# A minibinder against ADP-ribose pyrophosphatase YjhB

The target is ADP-ribose pyrophosphatase YjhB (NUDIX family) from Microbacteriaceae.

Target sequence: MPLSPYVLGIRERIGHDLLYLPGVSAVIERDGSYLLARTPGDDRWGIVGGGMEPVEEPVDALRREVREELGIEIVVGELLGAYGGESLVFEYPNGDVVSYATMAWSCALPDGVTDAQLRIEREELTEVAWLTPERFLAEPHHLWAERMIRDDLARRA

Starting binder sequence: NDEMDKRYRRAIPQLIQKIIRVAEKLLQTDDPEDREFYKRKLRRLLKQLRRVIKMYARFLRRKLKNQ

Predicted structure:
Amino acid sequence: MPLSPYVLGIRERIGHDLLYLPGVSAVIERDGSYLLARTPGDDRWGIVGGGMEPVEEPVDALRREVREELGIEIVVGELLGAYGGESLVFEYPNGDVVSYATMAWSCALPDGVTDAQLRIEREELTEVAWLTPERFLAEPHHLWAERMIRDDLARRA
Amino acid sequence: NDEMDKRYRRAIPQLIQKIIRVAEKLLQTDDPEDREFYKRKLRRLLKQLRRVIKMYARFLRRKLKNQ
């Protein structure tokens, strides 16, 4: 559940009603594989990202989220698009409802950065793995992540 | 109302815990780029905490006026 002063102020006015929030997603590709992550209590593979803070430029939010969750500076490539809808609606235990609209970028690790240099924020990410598209599609995963990866594959073809 | 009071009472300790964790990471790293990143994150979290405390104080003042 979001902790920001902005969301708290909004909730004072709207209670539990649906809140639309912008987000960012980093589709990180290396040698034909994609960096996927799992979160606590969820066995489905997803894309690293998170919510934008108010008045934050989307690319700044992207870099901040990747730094916080993976501990590295990401190389930001092309914008893949914007994603939302049913698969990005979240209901929290307290009854709050959020619908994310997330912008996704094709990304890469900086030259010379190896897996040993990733600093995984374990409170956010329980597991991180490089998966080929074939393996990703065969394992439990989020539909919104599938849409992003398919779009990145199409862009590269 | 009672729901907003609960939200503030949850948010403030959660922000404090995040601040403590970031401060600990800053104390544990010598890399200048990592240190600058954690310093920026710490400043951002402290700004957020100040704003939430100010919002809560305003909420409590309004609650007292409505008694």
């Amino acid at each position: 559940m979001p902790l920001s002063p902005y969301v708290l102020g909004i909730r004072e006015r709207i209670g539990h009603d649906l809140l639309y929030l912008p987000g960012v997603s980093a589709v990180i590709e290396r040698d034909g594989s994609y960096l996927l992550a799992r979160t606590p209590g969820d066995d489905r593979w997803g894309i690293v990202g998170g919510g934008m803070e108010p008045v934050e430029e989307p690319v700044d939010a992207l870099r901040r989220e990747v730094r916080e969750e993976l501990g590295i500076e990401i190389v930001v490539g092309e914008l893949l698009g914007a994603y939302g809808g049913e698969s990005l609606v979240f209901e929290y235990p307290n009854g709050d409802v959020v619908s994310y609209a997330t912008m996704a970028w094709s990304c890469a690790l900086p030259d010379g950065v190896t897996d040993a240099q990733l600093r995984i924020e374990r409170e956010e990410l329980t597991e991180v793995a490089w998966l080929t598209p074939e393996r990703f599609l065969a394992e439990p995963h989020h539909l919104w992540a599938e849409r992003m990866i398919r779009d990145d594959l199409a862009r590269r073809a | 109302n009672d729901e907003m009071d609960k939200r503030y009472r949850r948010a403030i300790p959660q922000l404090i815990q995040k601040i403590i964790r970031v401060a600990e990471k800053l104390l544990q790293t010598d890399d200048p780029e990592d240190r600058e990143f954690y310093k920026r994150k710490l400043r951002r979290l402290l700004k957020q905490l100040r704003r939430v405390i100010k919002m809560y104080a305003r909420f409590l003042r309004r609650k007292l006026k409505n008694q």

Nothing here is measured in a laboratory: every structure and outcome is a computed prediction.

## Trial 1

The binder receives p.Glu3Tyr, p.Gln48Arg, p.Arg51Tyr and p.Arg62Pro. Beforehand, its Glu3 grazes target His16, its Gln48 and Arg51 rest on target Pro5, and its Arg62 forms a salt bridge with target Glu12.

Built from the starting design, this variant is predicted to be by far the weaker binder. It has no reliable bound position. Proline removes the bridging charge and probably disturbs the second helix, although any of the mutations may contribute.

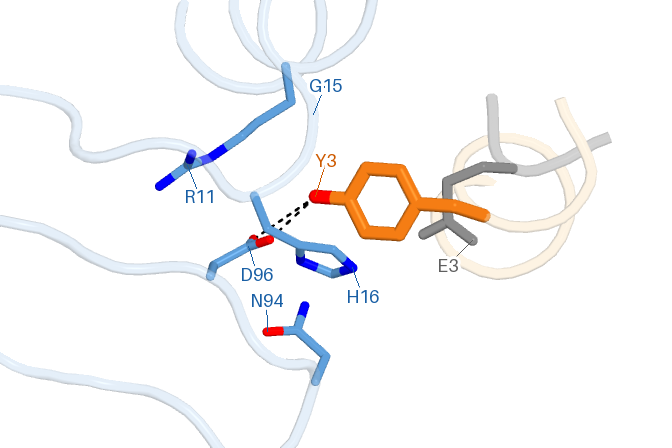
Binder p.Glu3Tyr, with the old side chain gray, the new one orange, and target residues including Arg11, His16 and Asp96 blue. The close-ups each come from a single predicted structure, whose polar contacts are dashed; a bond that most other predictions lack is treated as absent in the text.

## Trial 2

The mutations are p.Glu3Gln, p.Gln14Met and p.Lys18Leu, all in the first helix. Binder Glu3 brushes target His16, while binder Gln14 lies against target Leu3, which binder Lys18 only just reaches.

As a result, predicted affinity decreases sharply. The variant cannot be placed with confidence, so no contacts explain the loss.

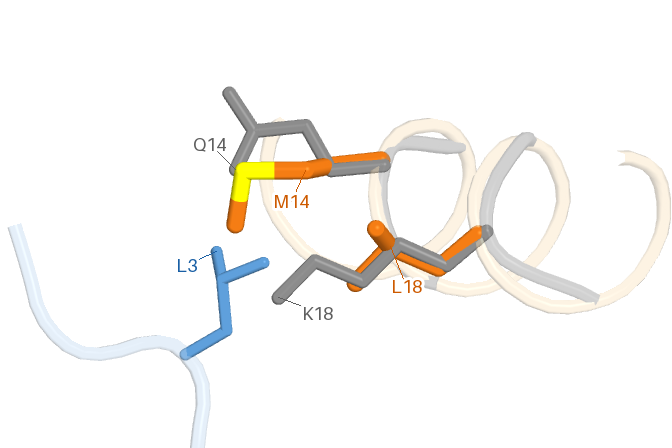
Binder p.Gln14Met and p.Lys18Leu beside target Leu3, with the variant overlaid on the earlier pose.

## Trial 3

This trial combines p.Glu3Leu, p.Arg7Tyr and p.Ala11Leu. Binder Arg7 forms a salt bridge with target Asp96, hydrogen-bonds to target His16 and lies against target Arg11 despite their like charges. Binder Glu3 skims that histidine, and binder Ala11 meets target Leu8.

Carrying these mutations, the binder forms a predicted interaction much weaker than that of the starting design. No convincing complex emerges. Losing the charge pair with target Asp96 is one plausible cause.

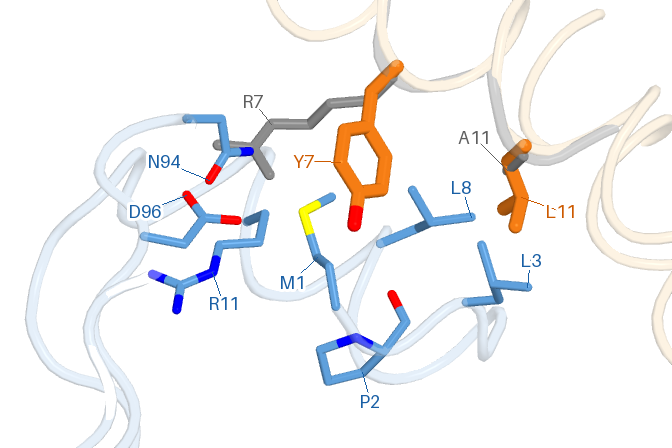
Binder p.Arg7Tyr and p.Ala11Leu, overlaid on the earlier pose, near target Leu8, Arg11 and Asp96.

## Trial 4

Next come p.Met4Arg, p.Phe37Asp, p.Gln48His and p.Arg51Met. Binder Met4 contacts target Glu12, binder Phe37 covers target Arg67 and Glu68, and binder Gln48 and Arg51 touch target Pro5.

As a variant of the starting design, this is predicted to be about equally effective, and it is not kept. Binder Arg4, His48 and Met51 retain the old packing partners, and His48 adds a hydrogen bond to target Glu53. Binder Asp37 pairs with target Arg119 but approaches the like charge of target Glu73, so gains and costs may cancel.

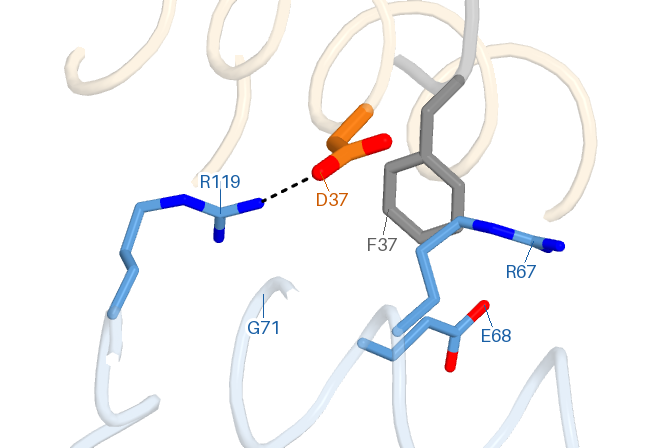
Binder p.Phe37Asp among target Arg67, Glu68, Gly71 and Arg119.

## Trial 5

The variant carries p.Arg7Met, p.Tyr8Trp and p.Met55Leu. Binder Arg7 engages target Arg11, His16 and Asp96, binder Tyr8 lightly touches target Leu8 and Glu12, and binder Met55 sits on target Pro5 and Leu8.

As a result, much of the predicted affinity toward the target is lost. The binding mode is uncertain. Methionine cannot reproduce arginine's salt bridge, and the reshaped side chains near target Leu8 may also fit poorly.

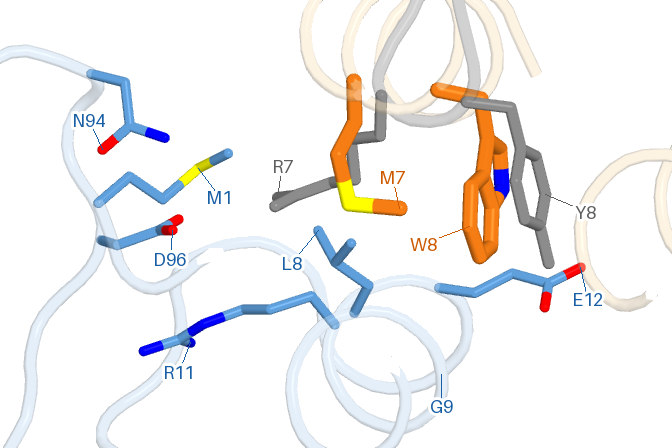
Binder p.Arg7Met and p.Tyr8Trp near target Leu8, Arg11, Glu12 and Asp96.

## Trial 6

Here p.Arg7Gln accompanies p.Pro32Gly and p.Leu42Ile. Binder Arg7 bonds to target His16 and Asp96, whereas binder Pro32 and Leu42, in the second helix, make no lasting target contact.

The variant built with these mutations is predicted to be a weaker binder than the starting design. It has no dependable pose. Arg7 is the only contacting binder residue changed, making its loss the likeliest cause, though effects on the binder's fold remain possible.

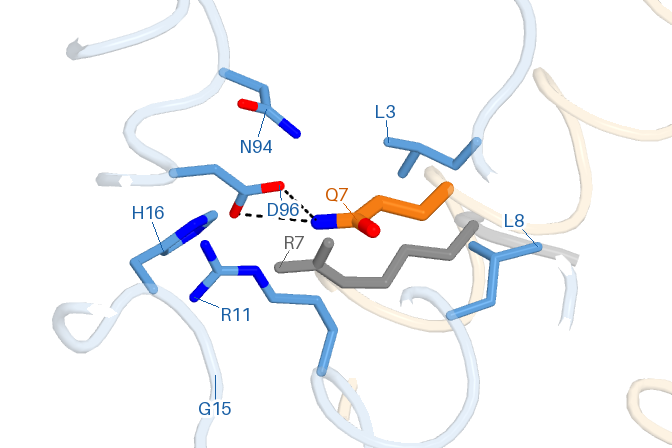
Binder p.Arg7Gln near target Arg11, His16 and Asp96.

## Trial 7

The mutations are p.Arg21Leu, p.Lys25Glu, p.Arg44Ile and p.Met55Thr. Salt bridges join binder Arg21 to target Glu123, binder Lys25 to target Glu121, and binder Arg44 to target Glu53 and Glu68. Binder Met55 covers target Pro5 and Leu8.

With these changes, computed affinity falls steeply. No trustworthy complex is obtained. Stripping positive charges from a surface facing target glutamates, and reversing one, probably spoils the electrostatic match.

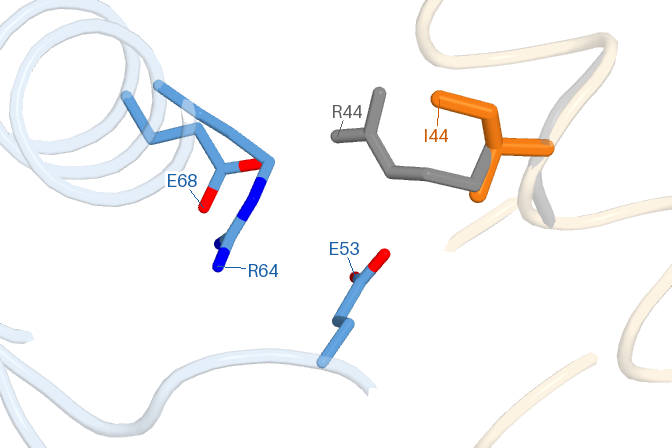
Binder p.Arg44Ile, overlaid on the earlier pose, with target Glu53, Arg64 and Glu68.

## Trial 8

This trial tests p.Arg7Tyr, p.Phe37Tyr and p.Gln48Asn. Binder Arg7 pairs with target Asp96, binder Phe37 lies over target Arg67 and Glu68, and binder Gln48 meets target Pro5.

Carrying them, the binder forms a modelled interaction weaker than that of the starting design, which remains the best design so far. Binder Tyr7 hydrogen-bonds to target His16 and Asp96, binder Tyr37 to the backbone of target Arg67, and binder Asn48 stays on target Pro5. Neutral hydrogen bonds may not repay the lost salt bridges, to target Asp96 and between binder Lys25 and target Glu121.

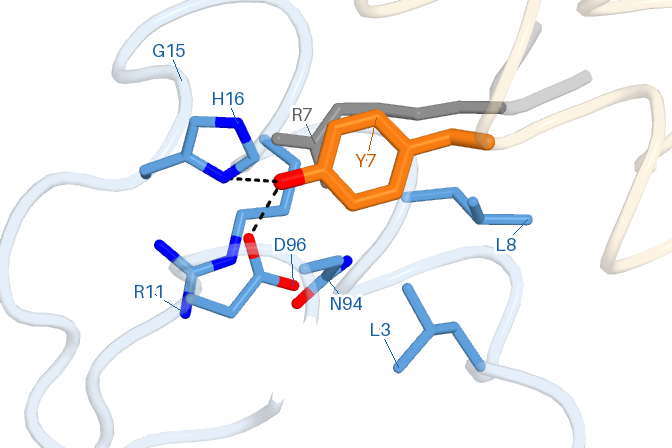
Binder p.Arg7Tyr with target Leu3, Leu8, Arg11, His16 and Asp96.

## Trial 9

The binder receives p.Arg10Tyr, p.Leu15Tyr, p.Lys18Arg and p.Asp34Glu. Its Arg10 grazes target Met1 and Asn94, its Leu15 has no regular partner, its Lys18 brushes target Leu3, and its Asp34 pairs with target Arg67 and Arg119.

This variant is predicted to be a stronger binder and becomes the best design so far. Binder Tyr15 rests on target Pro2 and hydrogen-bonds to the backbone of target Leu3. Binder Arg18 lies along target Met1 and Pro2 and bridges to target Glu123 and Glu124. Binder Glu34 keeps the bridge to target Arg119, while binder Tyr10 makes no stable contact. A better grip on the target's N-terminal loop probably helps, though no mutation is tested alone.

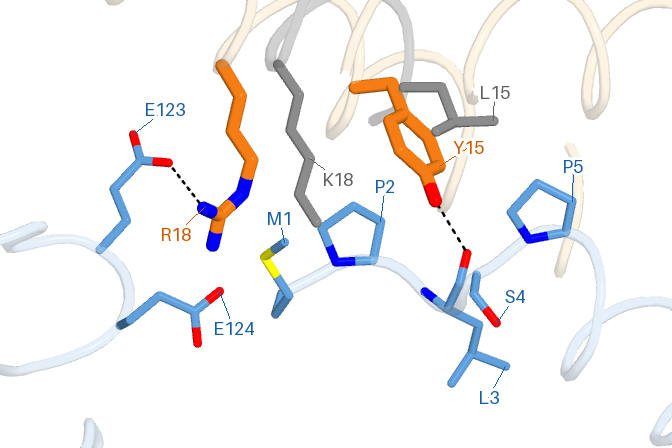
Binder p.Lys18Arg and p.Leu15Tyr with target Met1, Pro2, Leu3, Glu123 and Glu124.

## Trial 10

To this design are added p.Glu3Asp, p.Phe37Leu and p.Gln48Leu. Binder Glu3 skims target His16, binder Phe37 now contacts target Arg67, Gly71 and Arg119, and binder Gln48 touches target Pro5.

As a result, predicted affinity toward the target is gained, and all three are carried forward. Binder Asp3 hydrogen-bonds to target His16, binder Tyr8 settles on target Leu8, and both leucines keep their predecessors' partners. Leucine may suit the nonpolar ring of target Pro5 better than an amide does, but the contributions cannot be separated.

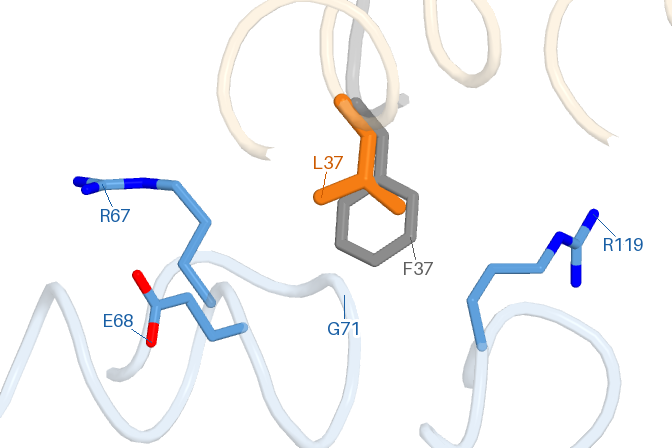
Binder p.Phe37Leu among target Arg67, Glu68, Gly71 and Arg119.

## Trial 11

The mutations are p.Tyr8Leu, p.Lys41Met and p.Arg44Gly. Binder Tyr8 contacts target Leu8. Binder Lys41 hydrogen-bonds to the backbone of target Glu68 and pairs with target Glu121, while binder Arg44 bridges target Glu53 and Glu68.

Built from the best design so far, the variant is predicted to be much the weaker binder. Its placement is unresolved. Removing two cations from an acidic region is a likely cause, and glycine may also loosen the helix.

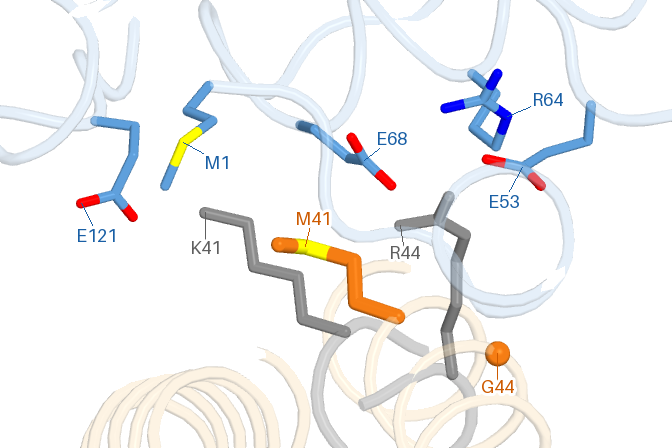
Binder p.Lys41Met and p.Arg44Gly near target Glu53, Arg64, Glu68 and Glu121.

## Trial 12

This trial combines p.Arg7Lys, p.Arg44Glu and p.Leu48Tyr. Binder Arg7 bonds to target His16 and Asp96, binder Arg44 pairs with target Glu53 and Glu68, and binder Leu48 sits on target Pro5.

As a result, expected affinity decreases. Binder Lys7 keeps the salt bridge but loses the hydrogen bond to target His16, and binder Tyr48 still meets target Pro5. Binder Glu44 holds no steady contact, plausibly because the target glutamates repel it. Either loss could matter.

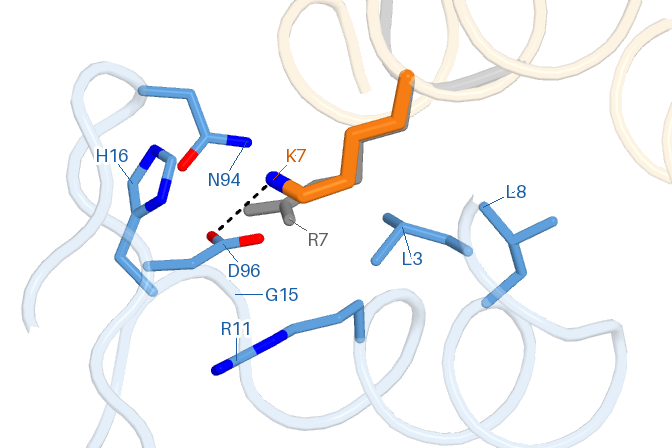
Binder p.Arg7Lys with target Leu3, Arg11, His16 and Asp96.

## Trial 13

The variant carries p.Asp3Asn, p.Arg7His and p.Leu37Phe. Binder Asp3 and Arg7 both hydrogen-bond to target His16, the arginine also pairing with target Asp96. Binder Leu37 contacts target Arg67, Gly71 and Arg119.

With these mutations, the binder forms a predicted interaction weaker than that of the best design so far. Both hydrogen bonds to target His16 disappear, binder His7 offers target Asp96 a hydrogen bond in place of a salt bridge, and binder Phe37 misses target Arg67. The thinner polar network probably contributes.

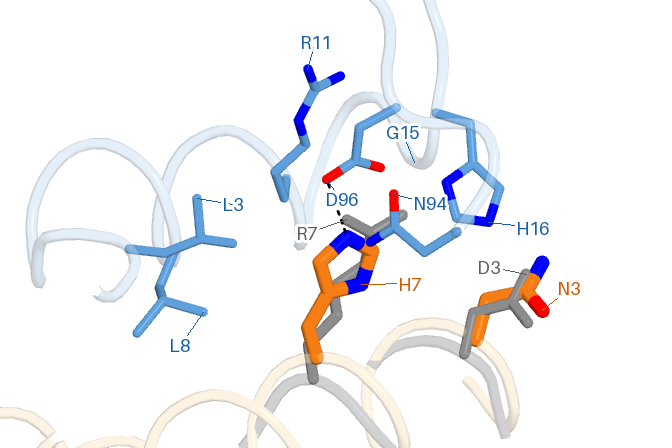
Binder p.Arg7His and p.Asp3Asn near target Arg11, His16 and Asp96.

## Trial 14

Next come p.Tyr15Val, p.Tyr38Met, p.Lys41Gln and p.Leu48Ala. Binder Tyr15 holds target Pro2 and Leu3, binder Tyr38 grazes target Arg119, binder Lys41 engages target Glu68 and Glu121, and binder Leu48 touches target Pro5.

As a variant of the best design so far, this is predicted to be a far weaker binder. The binder shifts on the target. Its Val15 and Met38 find no lasting partners and its Gln41 only brushes target Arg67 and Glu68, although its Ala48 still meets target Pro5. Weakening anchors on both helices at once may explain the drop.

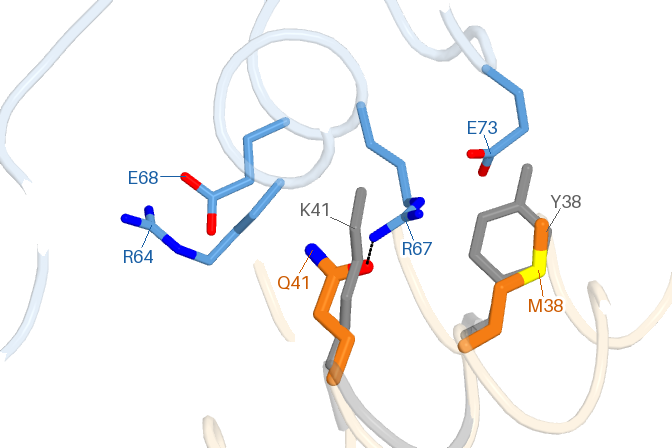
Binder p.Lys41Gln and p.Tyr38Met near target Arg64, Arg67, Glu68 and Glu73, with the old binder overlaid on the new pose.

## Trial 15

The mutations are p.Ala11Phe, p.Arg18Glu and p.Lys25Tyr. Binder Ala11 skims target Pro2 and Leu8, and binder Lys25 just reaches target Glu121. Binder Arg18 covers target Met1 and Pro2 and pairs with target Glu123 and Glu124.

As a result, a large amount of predicted affinity is lost. Binder Phe11 gains packing against target Pro2, Leu3 and Leu8, but binder Tyr25 has no stable partner. Binder Glu18 gives up the arginine's contacts and sits near target Glu121, so lost packing and charge repulsion are plausible causes.

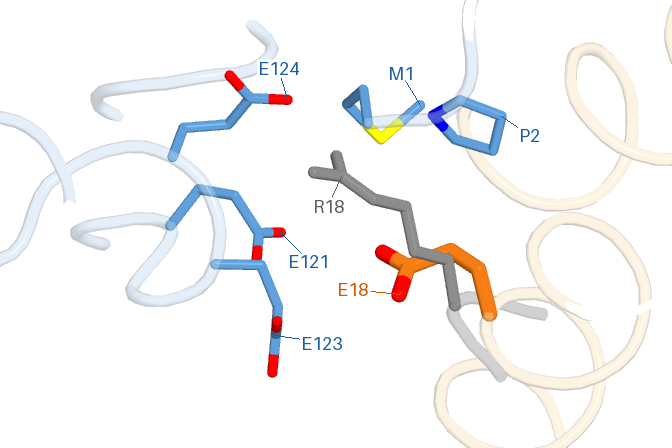
Binder p.Arg18Glu with target Met1, Pro2, Glu121, Glu123 and Glu124.

## Trial 16

This trial tests p.Met4Ile, p.Arg7Gln, p.Arg21Lys and p.Arg51Glu. Binder Met4 spans target Leu8, Arg11 and Glu12, and binder Arg7 bonds to target His16 and Asp96. Binder Arg21 pairs with target Glu123, and binder Arg51 rests on target Pro5.

Built from the best design so far, the variant is computed to be the weaker binder. Binder Lys21 and Glu51 preserve the old contacts. Binder Ile4 reaches only target Glu12, and binder Gln7 hydrogen-bonds to target Asp96 but loses the salt bridge and the bond to target His16. The cost therefore probably arises at these last two positions.

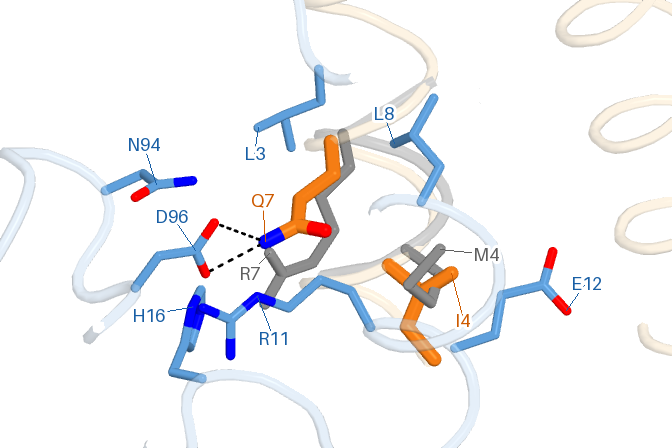
Binder p.Arg7Gln and p.Met4Ile near target Leu8, Arg11, Glu12, His16 and Asp96.

## Trial 17

The binder receives p.Arg18Met, p.Lys47Arg and p.Arg51Glu. Its Arg18 lies on target Met1 and Pro2 and bridges to target Glu123 and Glu124, its Lys47 has no consistent partner, and its Arg51 touches target Pro5.

As a result, predicted affinity increases, and the mutations are kept. Binder Met18 retains the packing on target Met1 and Pro2 without the salt bridges, suggesting that those are dispensable. Binder Arg47 gains a bridge to target Glu53, and binder Glu51 stays on target Pro5, while binder Asp3 loses its hydrogen bond to target His16. The new charge pair may contribute, but its effect is not isolated.

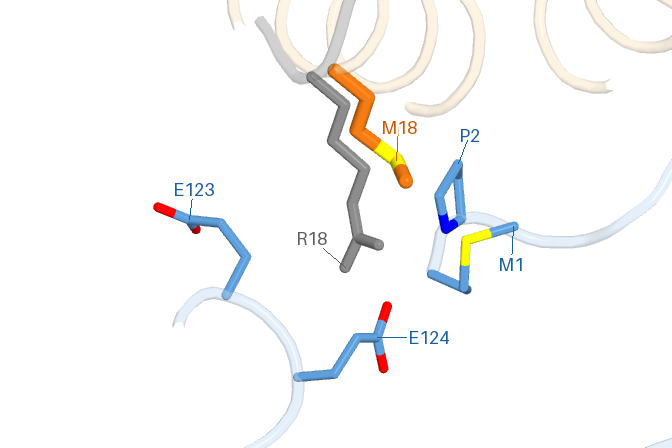
Binder p.Arg18Met with target Met1, Pro2, Glu123 and Glu124.

## What the target asks of a binder

The trial 17 design is the best overall and is predicted to bind far more strongly than the start. It carries p.Glu3Asp, p.Arg10Tyr, p.Leu15Tyr, p.Lys18Met, p.Asp34Glu, p.Phe37Leu, p.Lys47Arg, p.Gln48Leu and p.Arg51Glu.

Final binder sequence: NDDMDKRYRYAIPQYIQMIIRVAEKLLQTDDPEERELYKRKLRRLLRLLREVIKMYARFLRRKLKNQ

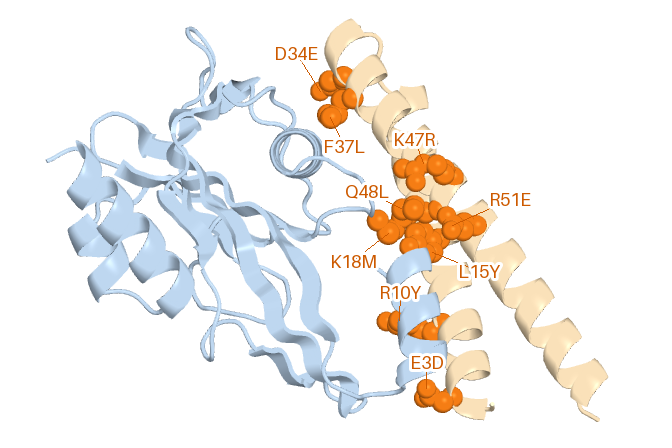
The final complex, with the target pale blue, the binder pale orange, and side chains that differ from the start as orange spheres.

Because mutations always come in groups, each positional preference is an inference. On the binder's first helix, the predictions favor arginine at position 7, facing target His16 and Asp96; every variant replacing it fares worse. They favor tyrosine at 15 and a long, flexible methionine or arginine at 18 against the target's N-terminal loop. Hydrophobicity alone may not suffice at 18, since the variant with leucine there does poorly.

On the second helix, they favor leucine at 37 against target Arg67 and Gly71, and a nonpolar patch of binder Leu48, Val52 and Met55 over target Pro5 and Leu8. Position 51 accepts either charge. Elsewhere they favor complementary charges: cations at binder positions 21, 41, 44 and 47 for target Glu123, Glu121, Glu68 and Glu53, and an acid at 34 for target Arg119. They disfavor acids at binder positions 18 and 44, removal of the charges at 41 and 44, and probably helix-breaking residues within the binding face.